Biochemist: What are the two sequences? I have the target as an SCP domain-containing protein from Janibacter melonis, possibly just one domain of it: MYGPATINWTMSSRARDTARAVIYDAKTCDKRGLVWRSTRDKTLLSLGLVTPSQAWATPDNRSGSPSYKRYADTVRALQTRPRTYRWNGATYSVWPRVAYDNTSGAWDEAVRSGLISRSDARQMQSSFGYYVGYRVYVTDGGRLAYAFAGE

The starting design is an 85-residue minibinder: MEELTEEQKKQFKEFKKQLKEILKKALKAPKKERHKYFNELYFLYGDYLIENVGNAEPATEIGKNIKEILKNADKIEEFLKKLDK

Predicted structure:
Amino acid sequence: MYGPATINWTMSSRARDTARAVIYDAKTCDKRGLVWRSTRDKTLLSLGLVTPSQAWATPDNRSGSPSYKRYADTVRALQTRPRTYRWNGATYSVWPRVAYDNTSGAWDEAVRSGLISRSDARQMQSSFGYYVGYRVYVTDGGRLAYAFAGE
Amino acid sequence: MEELTEEQKKQFKEFKKQLKEILKKALKAPKKERHKYFNELYFLYGDYLIENVGNAEPATEIGKNIKEILKNADKIEEFLKKLDK
Repeated sequence: MYGPATINWTMSSRARDTARAVIYDAKTCDKRGLVWRSTRDKTLLSLGLVTPSQAWATPDNRSGSPSYKRYADTVRALQTRPRTYRWNGATYSVWPRVAYDNTSGAWDEAVRSGLISRSDARQMQSSFGYYVGYRVYVTDGGRLAYAFAGE
Repeated sequence: MEELTEEQKKQFKEFKKQLKEILKKALKAPKKERHKYFNELYFLYGDYLIENVGNAEPATEIGKNIKEILKNADKIEEFLKKLDK
């Protein structure tokens, strides 16, 4: 079984199990597994109307486009250090931590993971002052709550 | 084509009220701290969608405005005006 590269040992066993399952499915491009979990968990996959089948769609042909980008970014995010966050009585693990920790170390980690280039990081910092890239959230109960690309 | 029930209308009104409260806090916050409130918008939006799957159409426009604000925080006041209509 593939494990995430980075797990916070204060995470619940359910959240760790979900992170391990999701990164494995993403690494193996297991659309069926990701659609099943996203449907069961009612994962927020976009700020628009997007079904799990649409969000995890595989390439339609041999275009060579970044149509597997969400799969790759899921792996990259889950290999960063997570941060714990509480909201509305629920506890979340959030990858990458730069989504909340606006520090140079957190930005460097997102760049090293490949989620963003150094150039993109500089542009986000100068233009917005904060991270707007891909992120993954898992609850302490093990629900895949959020897996959204900020583009 | 389905019309919203009175309960769905009430839930959407409460959702917009909470959204406005978070946006007002984001507007008053220093720029480097606004991302915390944008993260609250994500959670509020996600919770609403989970509880209101059949009421997703009004929320689609909200999601578009949230994406716009992430890229241009100057649009917060414009979004607030849209929520008051």

Where do they meet?

Structural biologist: All structures and binding effects here are computed by a model, not measured. The binder's second helix lies against the target's strand residues Y85, W87, Y92, R135, Y137 and F148, and reaches helical A99 and Y100. Its third helix meets target L47, L49, F128, Y130 and E151, mostly in loops. The surface is rich in aromatic rings, with charges among them.

Biochemist: Is predicted binding lower or higher after L44I?

Structural biologist: Neither; it is essentially the same. In the second helix, the binder's leucine only grazes target W87. Isoleucine rests against that ring more fully, but the extra contact brings no evident benefit.

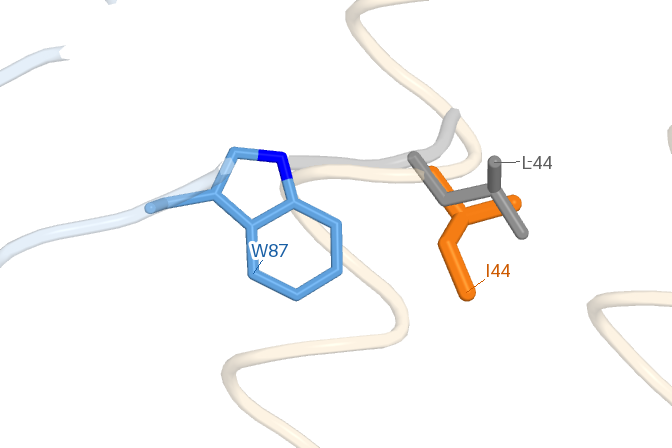
The binder's L44I change beside target W87, with the old side chain gray, the new one orange and target residues blue. In every panel, a dashed line is a polar contact in that particular model; the discussion ignores those that don't recur across predictions.

Biochemist: How would A56G change engagement with the target?

Structural biologist: Predicted engagement is unchanged. This third-helix alanine lies against target L49, and glycine hardly reaches it, so the methyl group seems to contribute little.

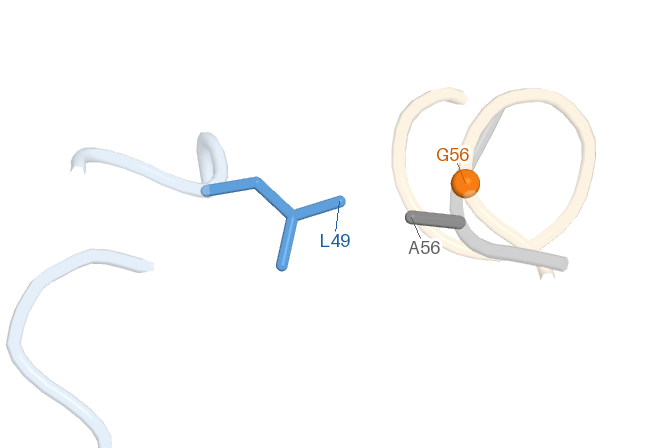
The binder's A56G change beside target L49.

Biochemist: Sort H35T+K67I for me: stronger binder, weaker binder or no change?

Structural biologist: No predicted change. In the second helix, threonine still touches target Y100 but gives up histidine's hydrogen bond to that backbone and its contact with Y130. In the third, isoleucine meets target L47 as lysine does, and binder L70 gains contact with Y130. The effects may be small or may cancel.

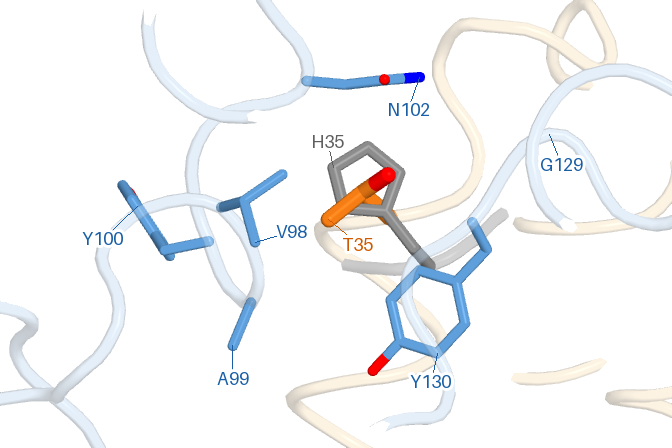
The binder's H35T change with target A99, Y100, N102 and Y130.

Biochemist: Does Y42W outperform the working design?

Structural biologist: No, it is predicted to underperform. The binder's tyrosine, in the second helix, sits among target L47, R135 and F148. The tryptophan mutant cannot be placed reliably, so I have no new contacts to read. The larger double ring may not fit that space.

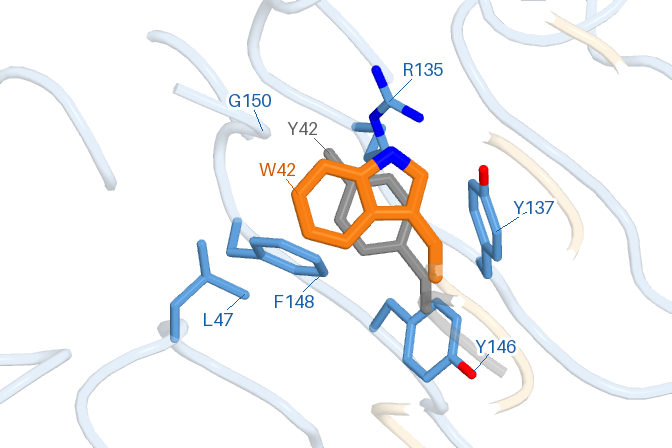
The binder's Y42W change with target L47, R135, F148 and their neighbors.

Biochemist: Is F38L+L49S predicted to strengthen or weaken binding?

Structural biologist: Neither; it stays about the same. Both are second-helix positions. Leucine keeps phenylalanine's contact with target Y130, and position 49 only brushes target L44 with either side chain. Binder H35 again loses its hydrogen bond to the target's Y100 backbone, which suggests that bond is dispensable.

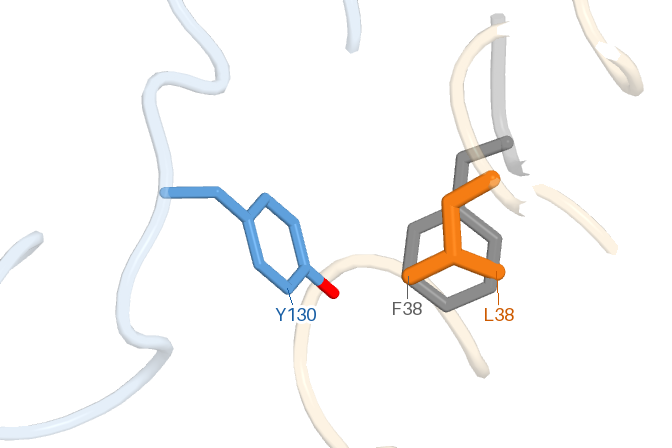
The binder's F38L change beside target Y130.

Biochemist: How would binding shift if the binder took on F43S?

Structural biologist: It would probably not shift. This second-helix phenylalanine nestles among target Y85, W87, Y92 and Y137. Serine keeps only W87 of these, but hydrogen-bonds to target Y146 through both side chain and backbone. Binder D47 gains a salt bridge to target R143, while binder N39 and Y42 lose contact with target Y100 and R135, respectively. New polar bonds may offset the lost ring.

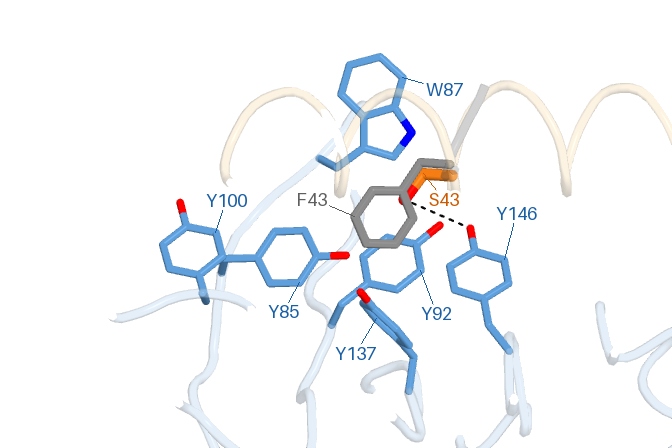
The binder's F43S change among target Y85, W87, Y92, Y100, Y137 and Y146.

Biochemist: Is binding lower or higher after I50Y+T60K?

Structural biologist: Higher, by prediction, so this becomes the working design. In the second helix, tyrosine keeps isoleucine's contact with target K42 and also reaches R143; aromatic rings suit such long, positive side chains. Lysine 60, in the third helix, only skims target G48 and L49, where threonine rests on L49. Binder D47 gains a hydrogen bond to target Y92, and binder V53 and K64 meet target K42 and L49, though binder Y42 leaves R135. I cannot divide the credit between the changes.

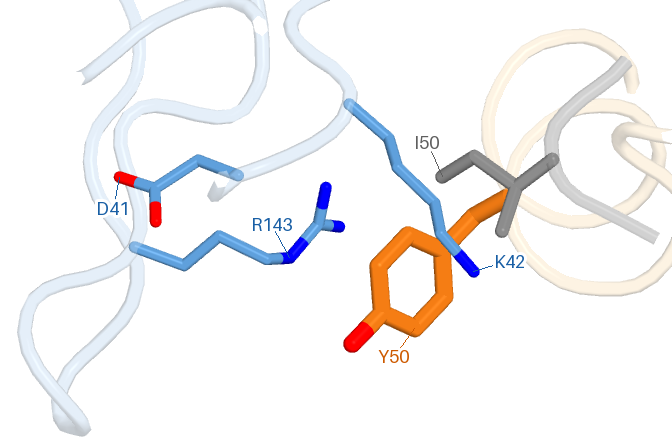
The binder's I50Y change with target D41, K42 and R143.

Biochemist: What would F43Y+K67V do to engagement?

Structural biologist: It is predicted to weaken it. Binder F43 now sits among its earlier aromatic partners plus target Y100 and Y146, while binder K67 lies along target L47 and G150. The mutant gives no trustworthy arrangement. The added hydroxyl might crowd the aromatic cluster, or valine might be too short; either change could be responsible.

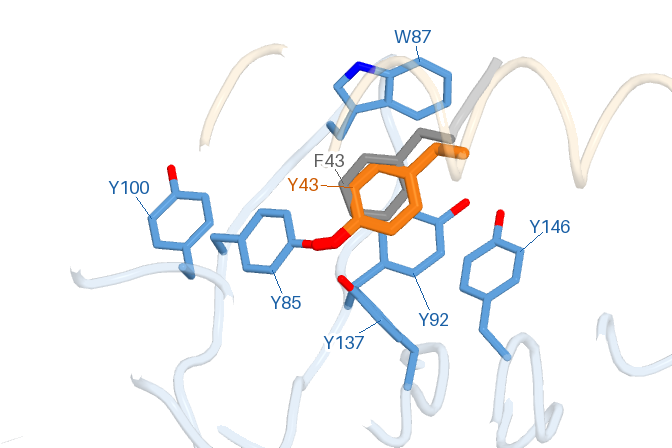
The binder's F43Y change among target Y85, W87, Y92, Y100, Y137 and Y146.

Biochemist: Which bin takes E40L+K67T: stronger, weaker or no change?

Structural biologist: Weaker, as modelled. Leucine 40, in the second helix, touches target W87 as glutamate does. Threonine 67 loses target G150 and scarcely reaches L47. The recently gained contacts of binder D47, V53 and K64 disappear too. Both mutants with a short residue at 67 fare worse, hinting that reach matters, but each carries a second change.

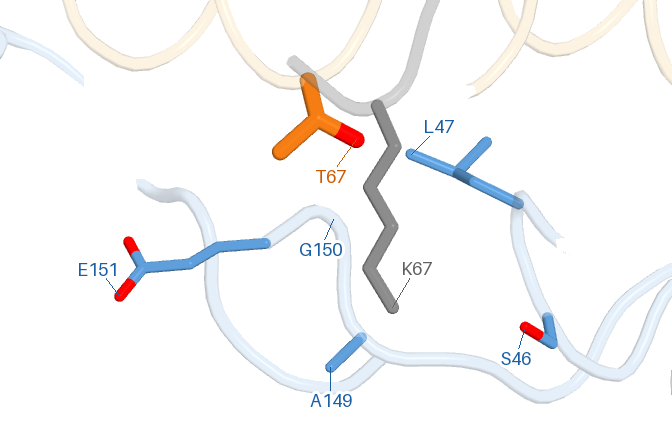
The binder's K67T change with target L47, G150 and E151.

Biochemist: Would it be fair to say L44A outperforms the working design?

Structural biologist: Yes, it is predicted to, and it is carried forward. Alanine touches target W87 as leucine now does, and Q18 in the binder's first helix gains contact with that ring. Since isoleucine makes no difference here, I infer that a smaller side chain lets the tryptophan settle closer.

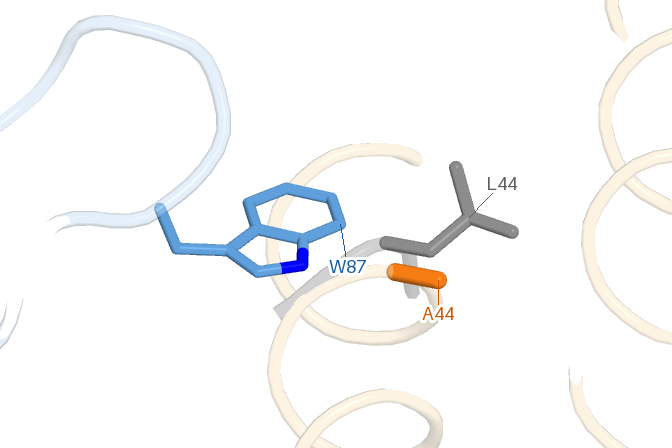
The binder's L44A change beside target W87.

Biochemist: Should V53P+A73P strengthen or weaken binding?

Structural biologist: It is predicted to strengthen it, and both prolines join the working design. Both sit in binder loops. Proline 53 touches target K42 less than valine does, and proline 73 just brushes Y130, where alanine has no lasting contact. Binder F43 picks up target Y100, while binder Q18 and H35 lose target W87 and N102. These contacts hardly explain the gain; stiffer loops might.

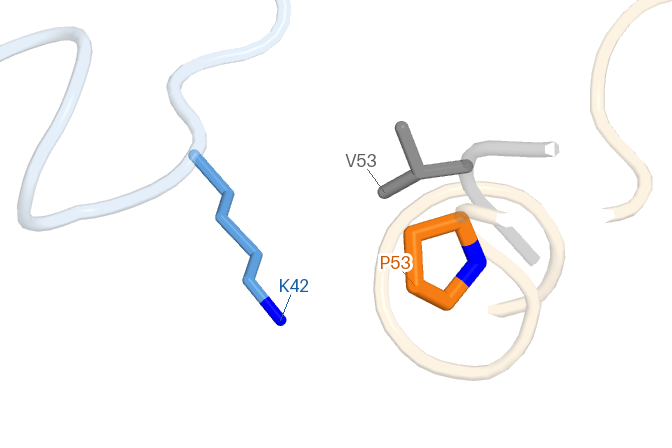
The binder's V53P change beside target K42.

Biochemist: How would binding shift with E61D?

Structural biologist: Probably not at all, the model says. Neither acid at this third-helix position keeps any contact with the target, and the charge is preserved.

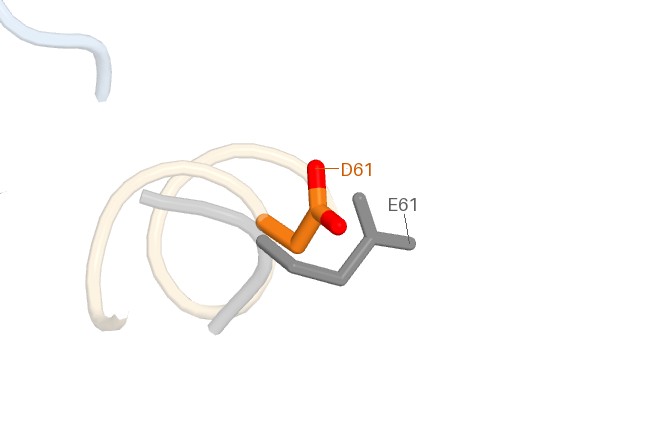
The binder's E61D change, with no target residue close enough to be drawn.

Biochemist: Does P73W leave binding lower or higher?

Structural biologist: The prediction is essentially the same. Tryptophan finds no stable partner, losing proline's light touch on target Y130. Binder Y42 gains a hydrogen bond to the target's G150 backbone, but binder L70 loses its backbone bond to Y130, and binder K67 and K71 leave target E151. Proline seems unnecessary at 73.

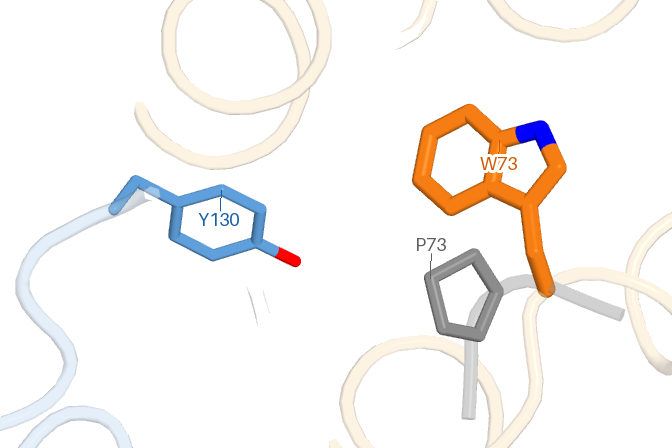
The binder's P73W change near target Y130.

Biochemist: How would K31P affect engagement?

Structural biologist: Computed engagement is unchanged. The lysine only grazes target F128, and proline makes no lasting contact. Proline often disrupts helices, but may be tolerated this early in the second helix.

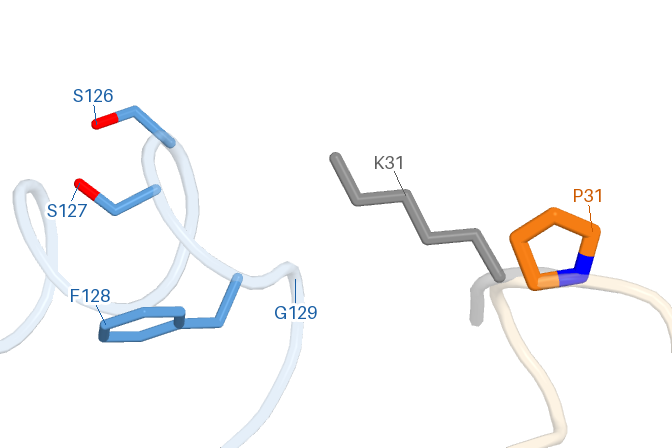
The binder's K31P change near target S126, S127, F128 and G129.

Biochemist: Is K60I a stronger binder, a weaker one or no change?

Structural biologist: No change is predicted. Lysine by now rests against target L49, and isoleucine does likewise. That contact presumably uses lysine's hydrocarbon stem, with no need for its charge.

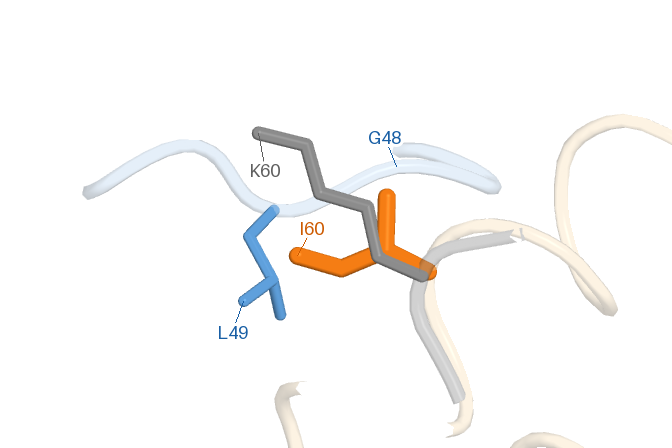
The binder's K60I change with target G48 and L49.

Biochemist: Does K67F beat the working design?

Structural biologist: No, predicted performance is on par. Phenylalanine keeps lysine's contacts with target L47 and E151 and adds G150, while binder K71 loses E151. As with isoleucine earlier, a sizeable nonpolar side chain seems able to stand in for this lysine.

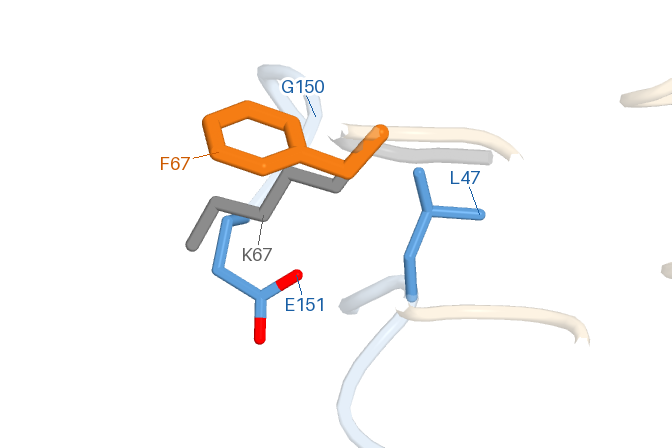
The binder's K67F change with target L47, G150 and E151.

Biochemist: Is Q18L expected to strengthen or weaken binding?

Structural biologist: Neither; predicted binding stays about level. From the first helix, glutamine and leucine both only skim target W87, probably too lightly for added hydrophobicity to count.

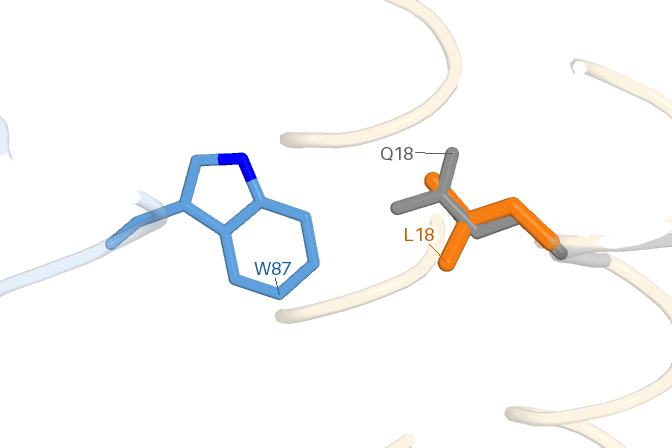
The binder's Q18L change near target W87.

Biochemist: How would binding shift if the binder took on L70V?

Structural biologist: It is predicted to strengthen greatly, and this becomes the working design. Valine, in the third helix, keeps the backbone hydrogen bond to target Y130 but gives up leucine's contact with G150. Binder Y42 now hydrogen-bonds to the G150 backbone, so the shorter side chain may make room. That bond also appears with P73W, without benefit, but there the Y130 bond is lost. Having both may be what matters.

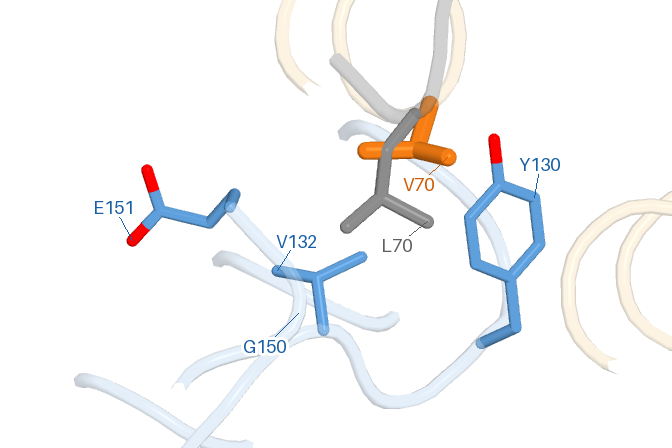
The binder's L70V change with target Y130, V132, G150 and E151.

Biochemist: Is binding lower or higher after D47E?

Structural biologist: Lower, in the prediction. This second-helix aspartate now hydrogen-bonds to target W87. Glutamate instead lies against that ring and bonds to target N88. Binder A44 gains contact with W87, but binder N39 loses its hydrogen bond to target R135. With the charge unchanged, the extra length probably upsets the geometry.

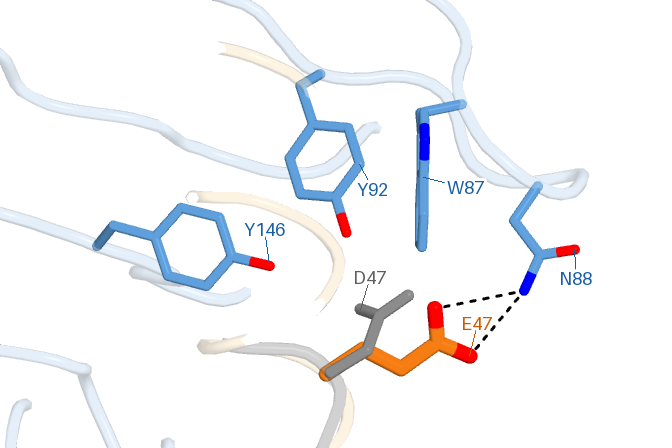
The binder's D47E change with target W87, N88, Y92 and Y146.

Biochemist: Which design comes out best overall?

Structural biologist: The one carrying L44A+I50Y+V53P+T60K+L70V+A73P. It is predicted to bind far better than the starting design, with a confidently modelled interface. Its sequence is: MEELTEEQKKQFKEFKKQLKEILKKALKAPKKERHKYFNELYFAYGDYLYENPGNAEPAKEIGKNIKEIVKNPDKIEEFLKKLDK

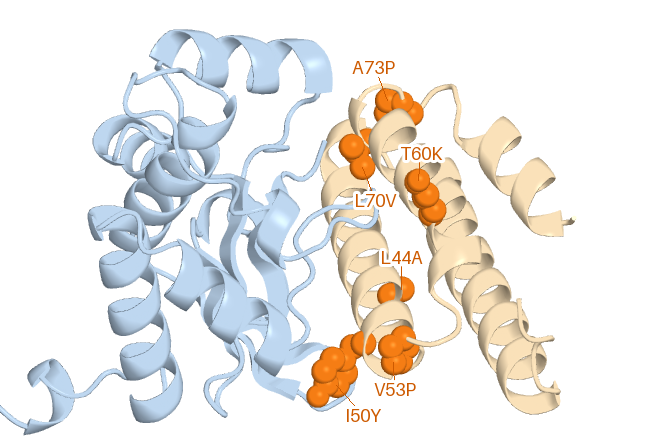
The final complex, with the target pale blue, the binder pale orange and the side chains that differ from the start as orange spheres.

Biochemist: So what does this target want from a binder?

Structural biologist: The predictions favor a closely fitted second helix. Binder Y42 lies against target L47 and F148 and bonds to the G150 backbone, while binder N39 bonds to target A99 and R135. Binder F43 fills the aromatic cluster, although serine is tolerated. Beside target W87, they favor a small residue at binder position 44 and the short acid at 47. Tyrosine 50, facing target K42 and R143, and the loop prolines each come from a favorable pair of changes, so their individual worth is uncertain.

On the third helix, they favor valine over leucine at 70, with its backbone bonded to target Y130. Positions 60 and 67 accept lysine or a sizeable nonpolar residue against the target's loop leucines, and binder K71 forms a salt bridge with target E151.

They argue against tryptophan at binder position 42 and glutamate at 47. Less certainly, since these appear only in pairs, they disfavor tyrosine at 43, leucine at 40, and valine or threonine at 67. The clearest single gains come from shortening side chains at the interface, so predicted binding here seems to depend more on fit than on added bulk.